A protein surface that mixes oily side chains with charged ones poses an awkward problem: a binder has to shed water from the first kind without leaving the second buried and unpaired. The largely helical site studied here was such a surface. It belonged to a type II toxin-antitoxin system VapC family toxin from a Candidatus Woesearchaeota archaeon.

Target sequence: MFIDTNIFLEIFLKDKNYVKCEEFIRRLTNKKISFYTSDFIIFSCLLIIKNKLKSTTHMKGFLIFINSIKIEIIRPSLKEMYGAIEFMKKYRLDFDDALIISCMVENNIKSIISYDKHFIKVKEIDVVEP

Starting minibinder, 82 residues long: MSFMDMIDLFVEIVKALLKKYGKGAALTEAGARKIGEEAVELLWETIKEREPPSLVSYYQEITELEDLINFAVDEIKDILAQ

Co-folded model of the target and the binder:
């Protein structure tokens, strides 16, 4: 299952859903579910954690968590970036959301864990909320 | 306890051990790693007293020992640089 930015940020900024997000990830880990994300999501999370918490300690804690859940990190190719532009047009999505969809399709990943309602209209994927 | 709470507790333990042994004990990488190893042992002992066994087992299973030790070494370096 692909993990979106807002799930990581719920956990690491201790937003109102952080307990649900962490319990959901723990349940899936116990079921041996494979996790995916992309490098641009990890970069975004690190920058947001830095800006909001001003703490390299918490940035490192995030990276320890990433390694702990054995997540596969997808590095988008130019092909996937071109595919993202097509999804932007097809579904009227921001580039970040469209790049996620393009990466998921190219890697045969069907499910995304996200609170972003913009994914609901995308026929190629299933959206799971914690 | 959340994963971030566990990280915060670990950093507190590392700081306490560094204070106990003194900065001189951590001037070498080997010394800093020894403090990190002790901090990991204390982390699990402390969590076992406070949390359900299933949560403790989960955190122990997913978290690599080497990641925590390297994290402790890095935190010690940051403290010593201040």
């Amino acid at each position: 299952m692909f993990i979106d930015t807002n799930i990581f940020l719920e956990i690491f900024l201790k937003d109102k859903n952080y307990v649900k997000c962490e319990e959901f990830i723990r349940r899936l880990t116990n079921k041996k579910i494979s996790f995916y994300t992309s490098d641009f999501i990890i970069f975004s999370c690190l920058l947001i954690i830095k800006n909001k918490l001003k703490s390299t300690t918490h940035m490192k804690g995030f990276l320890i968590f990433i390694n702990s859940i054995k997540i596969e990190i997808i590095r988008p190719s130019l092909k996937e970036m071109y595919g993202a532009i097509e999804f932007m047009k097809k579904y009227r999505l921001d580039f970040d959301d469209a790049l996620i969809i393009s990466c998921m399709v190219e890697n045969n990943i069907k499910s995304i864990i996200s609170y972003d309602k913009h994914f609901i209209k995308v026929k190629e994927i299933d959206v799971v909320e914690p | 306890m959340s994963f971030m709470d566990m990280i915060d507790l670990f950093v507190e333990i590392v700081k306490a051990l560094l204070k106990k042994y003194g900065k001189g004990a951590a001037l070498t990488e080997a010394g800093a790693r020894k403090i990190g190893e002790e901090a990991v042992e204390l982390l699990w002992e402390t969590i076992k007293e406070r949390e359900p066994p299933s949560l403790v087992s989960y955190y122990q299973e997913i978290t690599e020992l080497e990641d925590l030790i390297n994290f402790a070494v890095d935190e010690i370096k940051d403290i010593l640089a201040q």

All structures and outcomes below were computed predictions, untested by experiment. In each trial, a script made one or more substitutions in the parent, meaning the best binder up to that point.

## Trial 1: Met6Leu

Met6, in the binder's first helix, had no lasting contact with the target. Met6Leu yielded a binder predicted to grip about as firmly as the parent. Leucine found no partner either, so the interface probably felt little of this hydrophobic swap, and it was not kept.

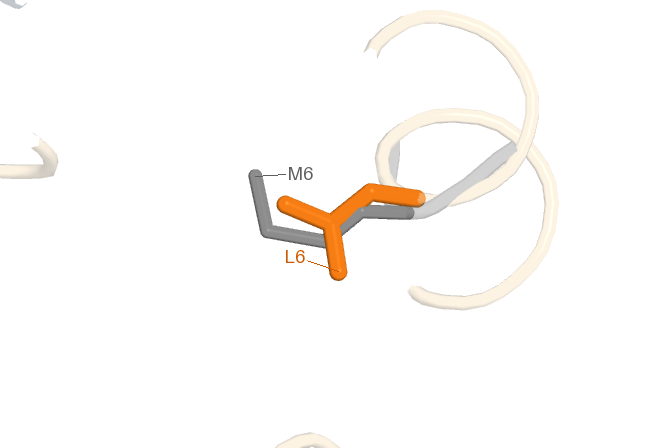
Met6Leu, with the old side chain gray and the new one orange; target residues, otherwise blue, are too distant to appear. Throughout, dashed lines are the polar contacts of just the one model drawn; the text counts only contacts that most of the models share.

## Trial 2: Glu61Asp

Glu61, in the binder's fourth helix, only grazed the target's Lys32. With Glu61Asp, predicted binding held steady. Aspartate kept the charge but fell short of the lysine, suggesting that the contact had been worth little. The parent stayed unchanged.

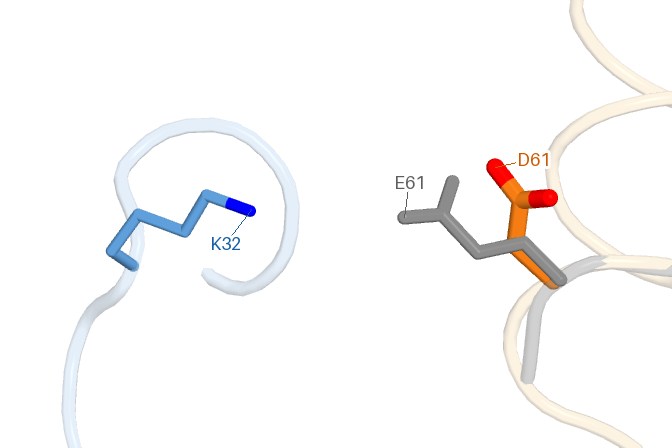
Glu61Asp beside the target's Lys32.

## Trial 3: Asp5Ser

Asp5, in the binder's first helix, formed a salt bridge with Lys14 on a target loop. Asp5Ser left the modelled hold looser and was dropped. Serine still made a hydrogen bond to that lysine, but a neutral hydroxyl was probably a poor stand-in for an opposite charge.

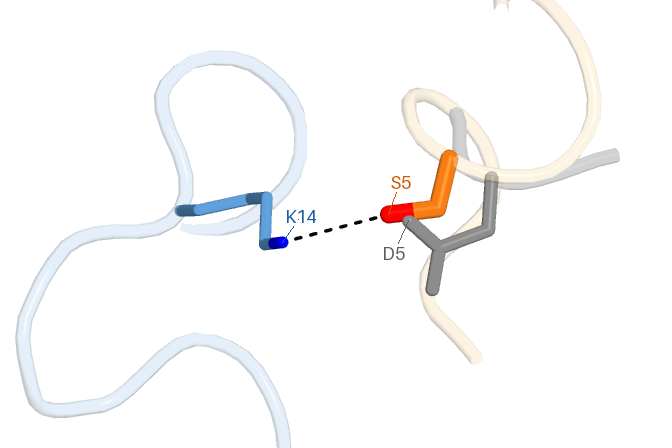
Asp5Ser with the target's Lys14.

## Trial 4: Asp5Glu/Leu55Ile/Leu65Gly

The binder's Asp5 paired with the target's Lys14, its fourth-helix Leu55 rested against the target's Arg26, and its fifth-helix Leu65 had no regular partner. The variant was predicted to underperform the parent. Glu5 kept the salt bridge and Ile55 kept the packing, so the contacts did not explain the loss. Flexible glycine may have destabilized its helix, although the substitutions could not be judged separately.

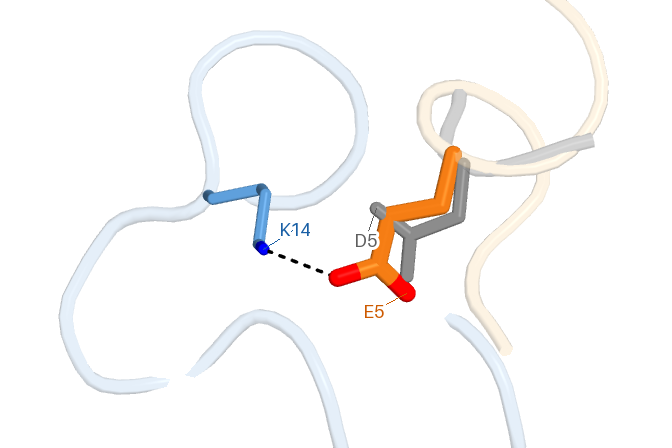
Asp5Glu and the target's Lys14.

## Trial 5: Phe71Ile

Phe71, in the binder's fifth helix, lay across the target's Thr57, Lys60 and Ile64. Phe71Ile yielded a binder expected to grip less firmly than the parent. Isoleucine reached only the first two, and the pose shifted. The first helix picked up new contacts, but the binder's Ile7 and Tyr58 lost packing and its Ile62 lost a hydrogen bond. The broad ring may have helped seat the whole binder.

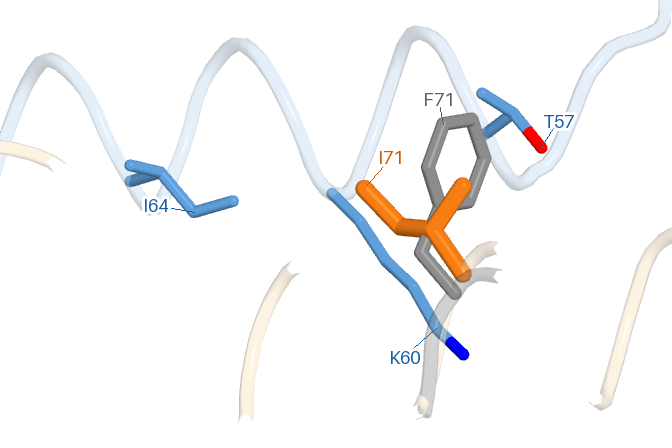
Phe71Ile, with the old binder laid onto the new pose, near the target's Thr57, Lys60 and Ile64.

## Trial 6: Tyr58Phe

Tyr58, in the binder's fourth helix, leaned on the target's Arg26 and Thr29. With Tyr58Phe, computed binding deteriorated. Phenylalanine touched the same residues, leaving no obvious explanation, though the missing hydroxyl may have suited these polar surroundings.

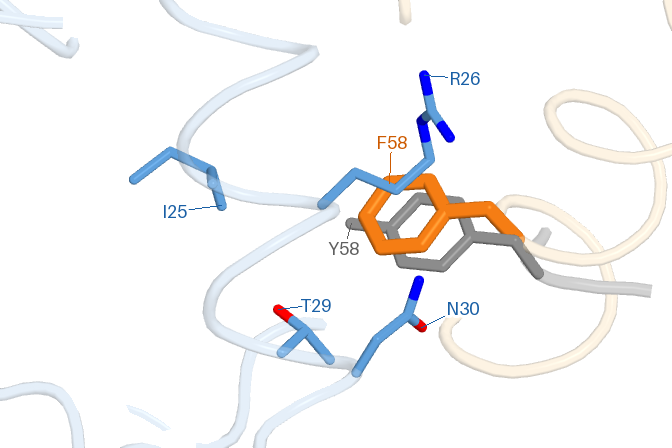
Tyr58Phe among the target's Ile25, Arg26, Thr29 and Asn30.

## Trial 7: Met6Leu/Ser57Lys/Asp74Ser

The binder's Met6 and fourth-helix Ser57 made no consistent target contact, while its fifth-helix Asp74 brushed the target's Lys60. Together, the substitutions left the predicted hold tighter, and all three passed into the new parent.

Ser74 now formed a hydrogen bond with that lysine, while Leu6 and Lys57 stayed out of the interface. The binder's Glu75 and Asp78 already paired with the same lysine, so a small neutral partner may have fitted better than a third acid. Met6Leu had done little alone, but the other two substitutions were not separated.

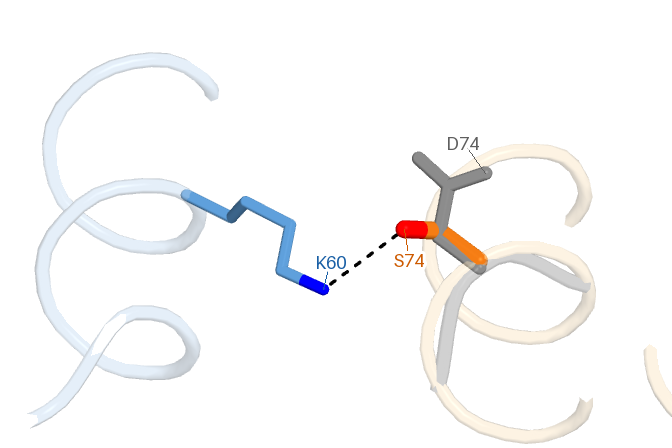
Asp74Ser next to the target's Lys60.

## Trial 8: Asp8Ser/Leu55Met/Asp78Asn

The binder's first-helix Asp8 made a hydrogen bond to the target's His58, its Leu55 met the target's Arg26, and its fifth-helix Asp78 formed a salt bridge with the target's Lys60. The variant was predicted to underperform the parent by a wide margin. Met55 kept its packing, but Ser8 and Asn78 made only glancing contacts. Losing two polar links at once was a plausible cause, with the share of each unknown.

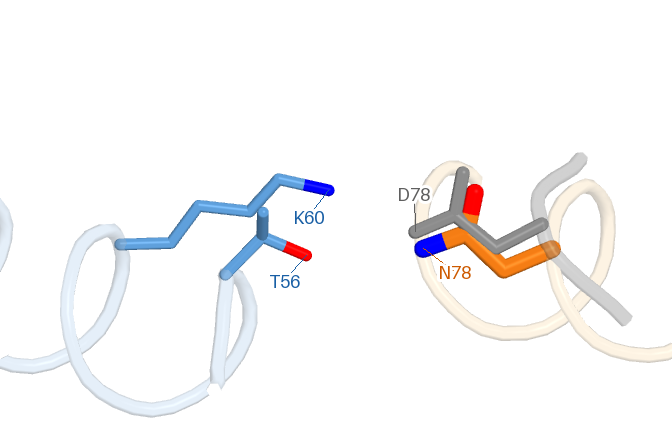
Asp78Asn with the target's Thr56 and Lys60.

## Trial 9: Glu64Arg

Glu64, in a binder loop, formed a salt bridge with the target's Lys70. Glu64Arg yielded a binder modelled to grip about as firmly as the parent, and it was not adopted. Arginine gave up the bridge and settled against the target's Asn67. Either the bridge contributed little or the new packing made up for it.

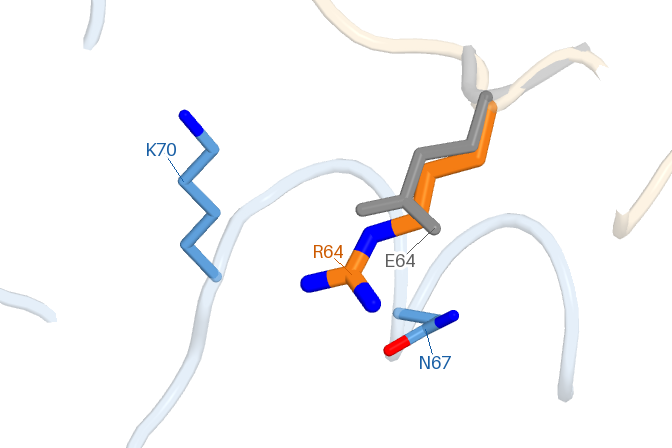
Glu64Arg near the target's Asn67 and Lys70.

## Trial 10: Tyr59Leu

Tyr59, in the binder's fourth helix, just reached the target's Glu22. With Tyr59Leu, predicted binding deteriorated. Leucine lost that touch, and although the binder's Asp67 gained packing against the target's Ile64, its Ile62 lost a backbone hydrogen bond to the target's Ser68. The tyrosine may have helped position its neighbors.

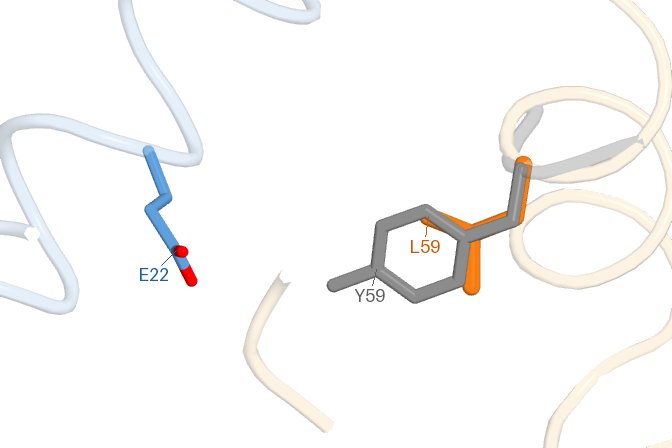
Tyr59Leu and the target's Glu22.

## Trial 11: Asp8Thr/Ile62Ser/Phe71Trp

The binder's Asp8 bonded to the target's His58, and its fourth-helix Ile62 met the target's Ser68 through packing and a backbone hydrogen bond. Its Phe71 covered the target's Thr57, Lys60 and Ile64. The substitutions left the computed hold far looser.

Both hydrogen bonds disappeared, and Trp71 traded the target's Thr57 for Gly61. This was the second large loss involving the binder's Asp8, which hinted at its importance without isolating it.

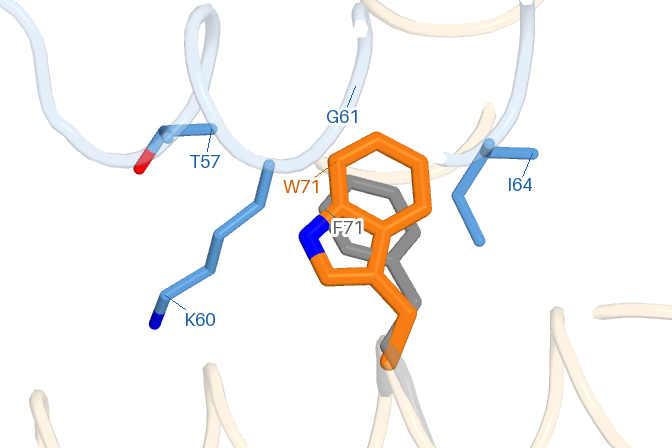
Phe71Trp among the target's Thr57, Lys60, Gly61 and Ile64.

## Trial 12: Met4Val/Ile7Phe/Tyr21Ala

In the binder's first helix, Met4 nestled against the target's Phe12 and His58, Ile7 covered the target's Gly61, and Tyr21 had no stable target contact. The variant was expected to underperform the parent. Val4 exchanged the target's His58 for Lys14, while Phe7 added the target's Thr57. Valine may have been too short, the ring too bulky, or Ala21 less supportive of the fold.

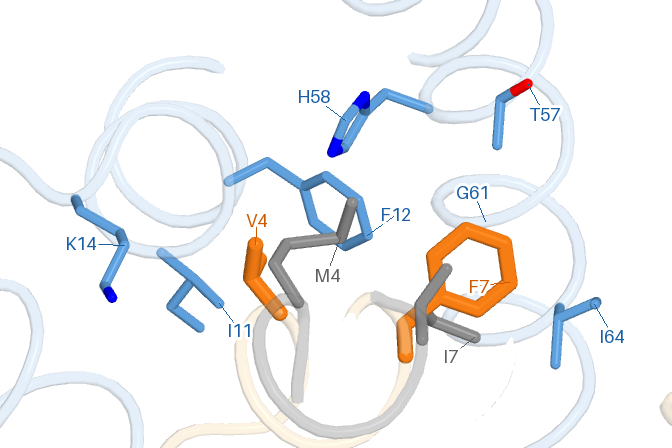
Met4Val/Ile7Phe with target residues including Phe12, Lys14, Thr57, His58 and Gly61.

## Trial 13: Met1Asn/Leu55Met/Glu64Arg

At the binder's tip, Met1 skimmed the target's Glu22, while its Leu55 and Glu64 engaged the target's Arg26 and Lys70, respectively. The combination yielded a binder predicted to grip far less firmly. Asn1 and Met55 kept similar contacts, and Arg64 moved to the target's Asn67, as it had harmlessly when tried alone. The contacts did not account for the drop, though Leu55Met had now featured in two large losses.

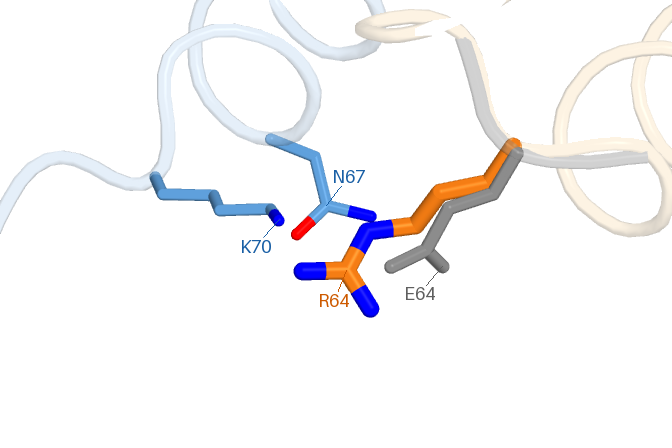
Glu64Arg beside the target's Asn67 and Lys70.

## Trial 14: Thr63Val

Thr63, in a binder loop, lightly touched the target's Ser68. With Thr63Val, modelled binding improved, and this design became the parent. Valine also grazed the target's Ile64, against which the binder's Asp67 now packed. Replacing a hydroxyl with a methyl group preserved the branched shape and probably suited that hydrophobic neighbor better.

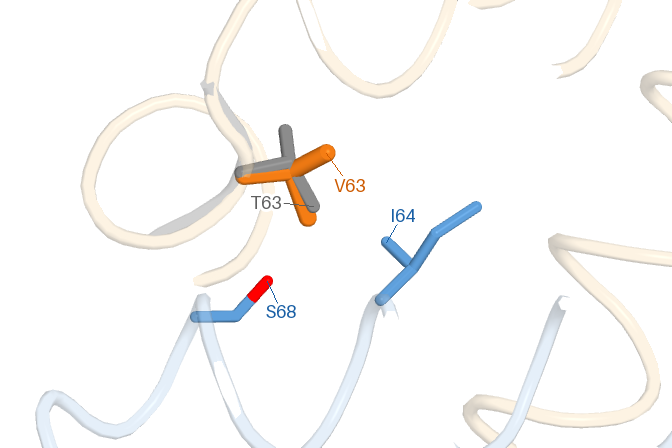
Thr63Val with the target's Ile64 and Ser68.

## Trial 15: Asp5Phe

The binder's Asp5 still held its salt bridge to the target's Lys14. Asp5Phe left the predicted hold looser. The ring found no lasting partner, and a new hydrogen bond from the binder's Tyr59 to the target's Glu22 apparently did not compensate. As with serine, the missing charge was the likely cost.

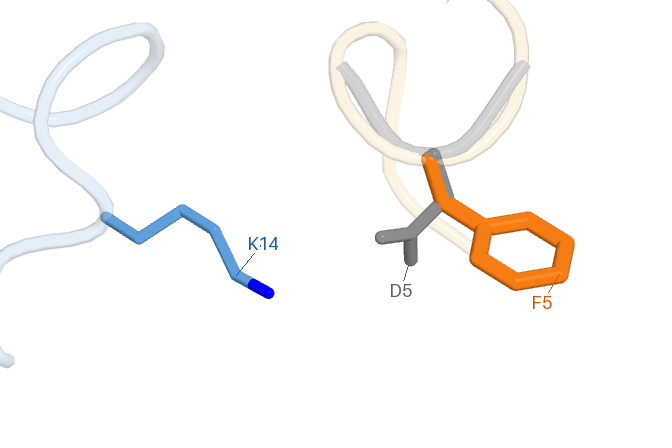
Asp5Phe near the target's Lys14.

## Trial 16: Met4Lys/Asp5Glu/Val63Ile

In this parent, Met4 lay against the target's Phe12, Lys14 and His58, Asp5 paired with that lysine, and Val63 brushed the target's Ile64 and Ser68. The variant was predicted to fall far short of the parent.

Lys4 touched the target's Leu53 and His58 but left Phe12. Glu5 kept the bridge and Ile63 its light contacts, while the binder's Glu64 lost a hydrogen bond to the target's Asn67. A positive charge in a partly oily spot near a target lysine was a likely liability, though Asp5Glu had also appeared in an earlier loss.

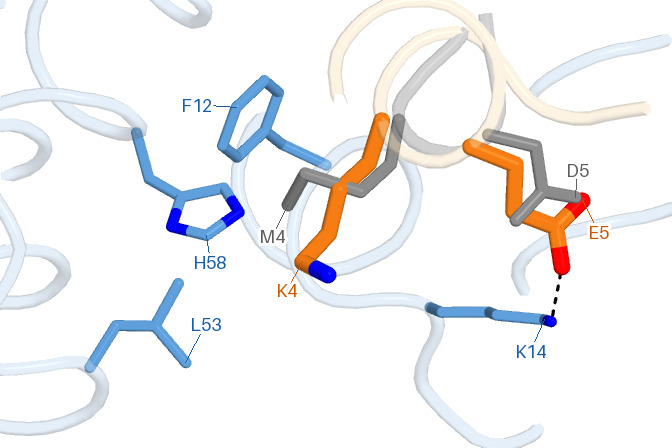
Met4Lys/Asp5Glu among the target's Phe12, Lys14, Leu53 and His58.

## Trial 17: Phe3Gly

Phe3, in the binder's first helix, sat among the target's Phe12, Ile64 and Phe65 and made a backbone hydrogen bond to the target's Glu22. Phe3Gly yielded a binder computed to grip far less firmly. Glycine only skirted the target's Ile11 and Phe12, and new contacts from the binder's Ser2 and Met4 did not rescue it. Removing the ring probably left a hydrophobic patch unfilled and may also have loosened the helix.

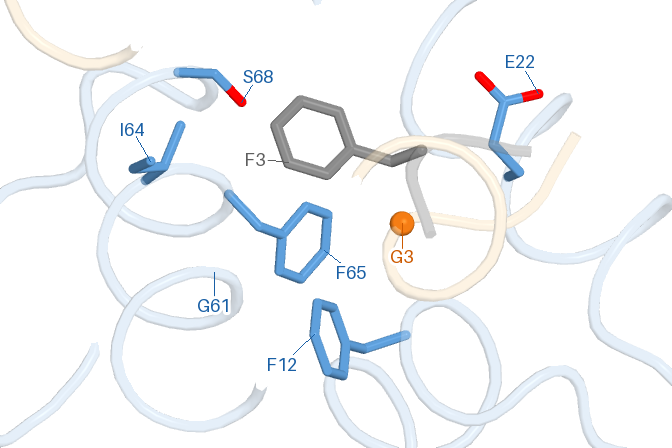
Phe3Gly with target residues including Phe12, Glu22, Ile64 and Phe65.

## Trial 18: Val63Ile

The binder's Val63 made faint contact with the target's Ile64 and Ser68. With Val63Ile, predicted binding held steady, and valine stayed. Isoleucine touched the same residues just as lightly, so its extra carbon seemed to add little. This also pointed toward Met4Lys, Asp5Glu or both as the source of the loss in trial 16.

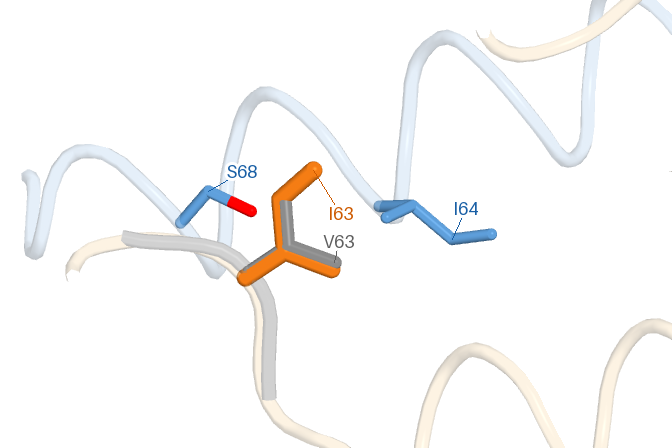
Val63Ile beside the target's Ile64 and Ser68.

## What the predictions favored

The best design came from trial 14 and carried Met6Leu/Ser57Lys/Thr63Val/Asp74Ser. It was predicted to bind far better than the starting design, with a confidently modelled interface.

Final sequence: MSFMDLIDLFVEIVKALLKKYGKGAALTEAGARKIGEEAVELLWETIKEREPPSLVKYYQEIVELEDLINFAVSEIKDILAQ

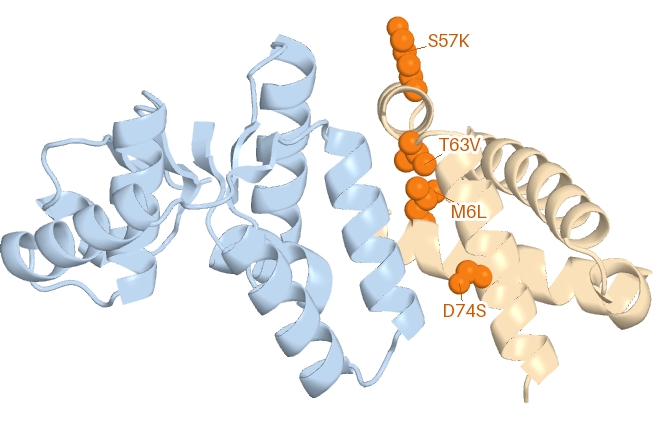
The final complex, with the target pale blue, the binder pale orange and the side chains that differ from the start as orange spheres.

The predictions favored large hydrophobic side chains over the target's Phe12, Ile64 and Phe65. The evidence was clearest for the binder's aromatic Phe3 and Phe71, with combined substitutions also supporting a long, uncharged Met4. Nearby, binder position 63 did better with valine or isoleucine than with threonine. On the fourth helix, tyrosine was preferred at both 58 and 59.

Around that center, the models favored matched polar partners, especially the binder's Asp5 for the target's Lys14. Less directly, they supported Asp8 for the target's His58, and Ser74 with Asp78 for the target's Lys60. The changes to avoid were shrinking the aromatic anchors, neutralizing the acids at binder positions 5, 8 and 78, and probably putting a positive charge at position 4.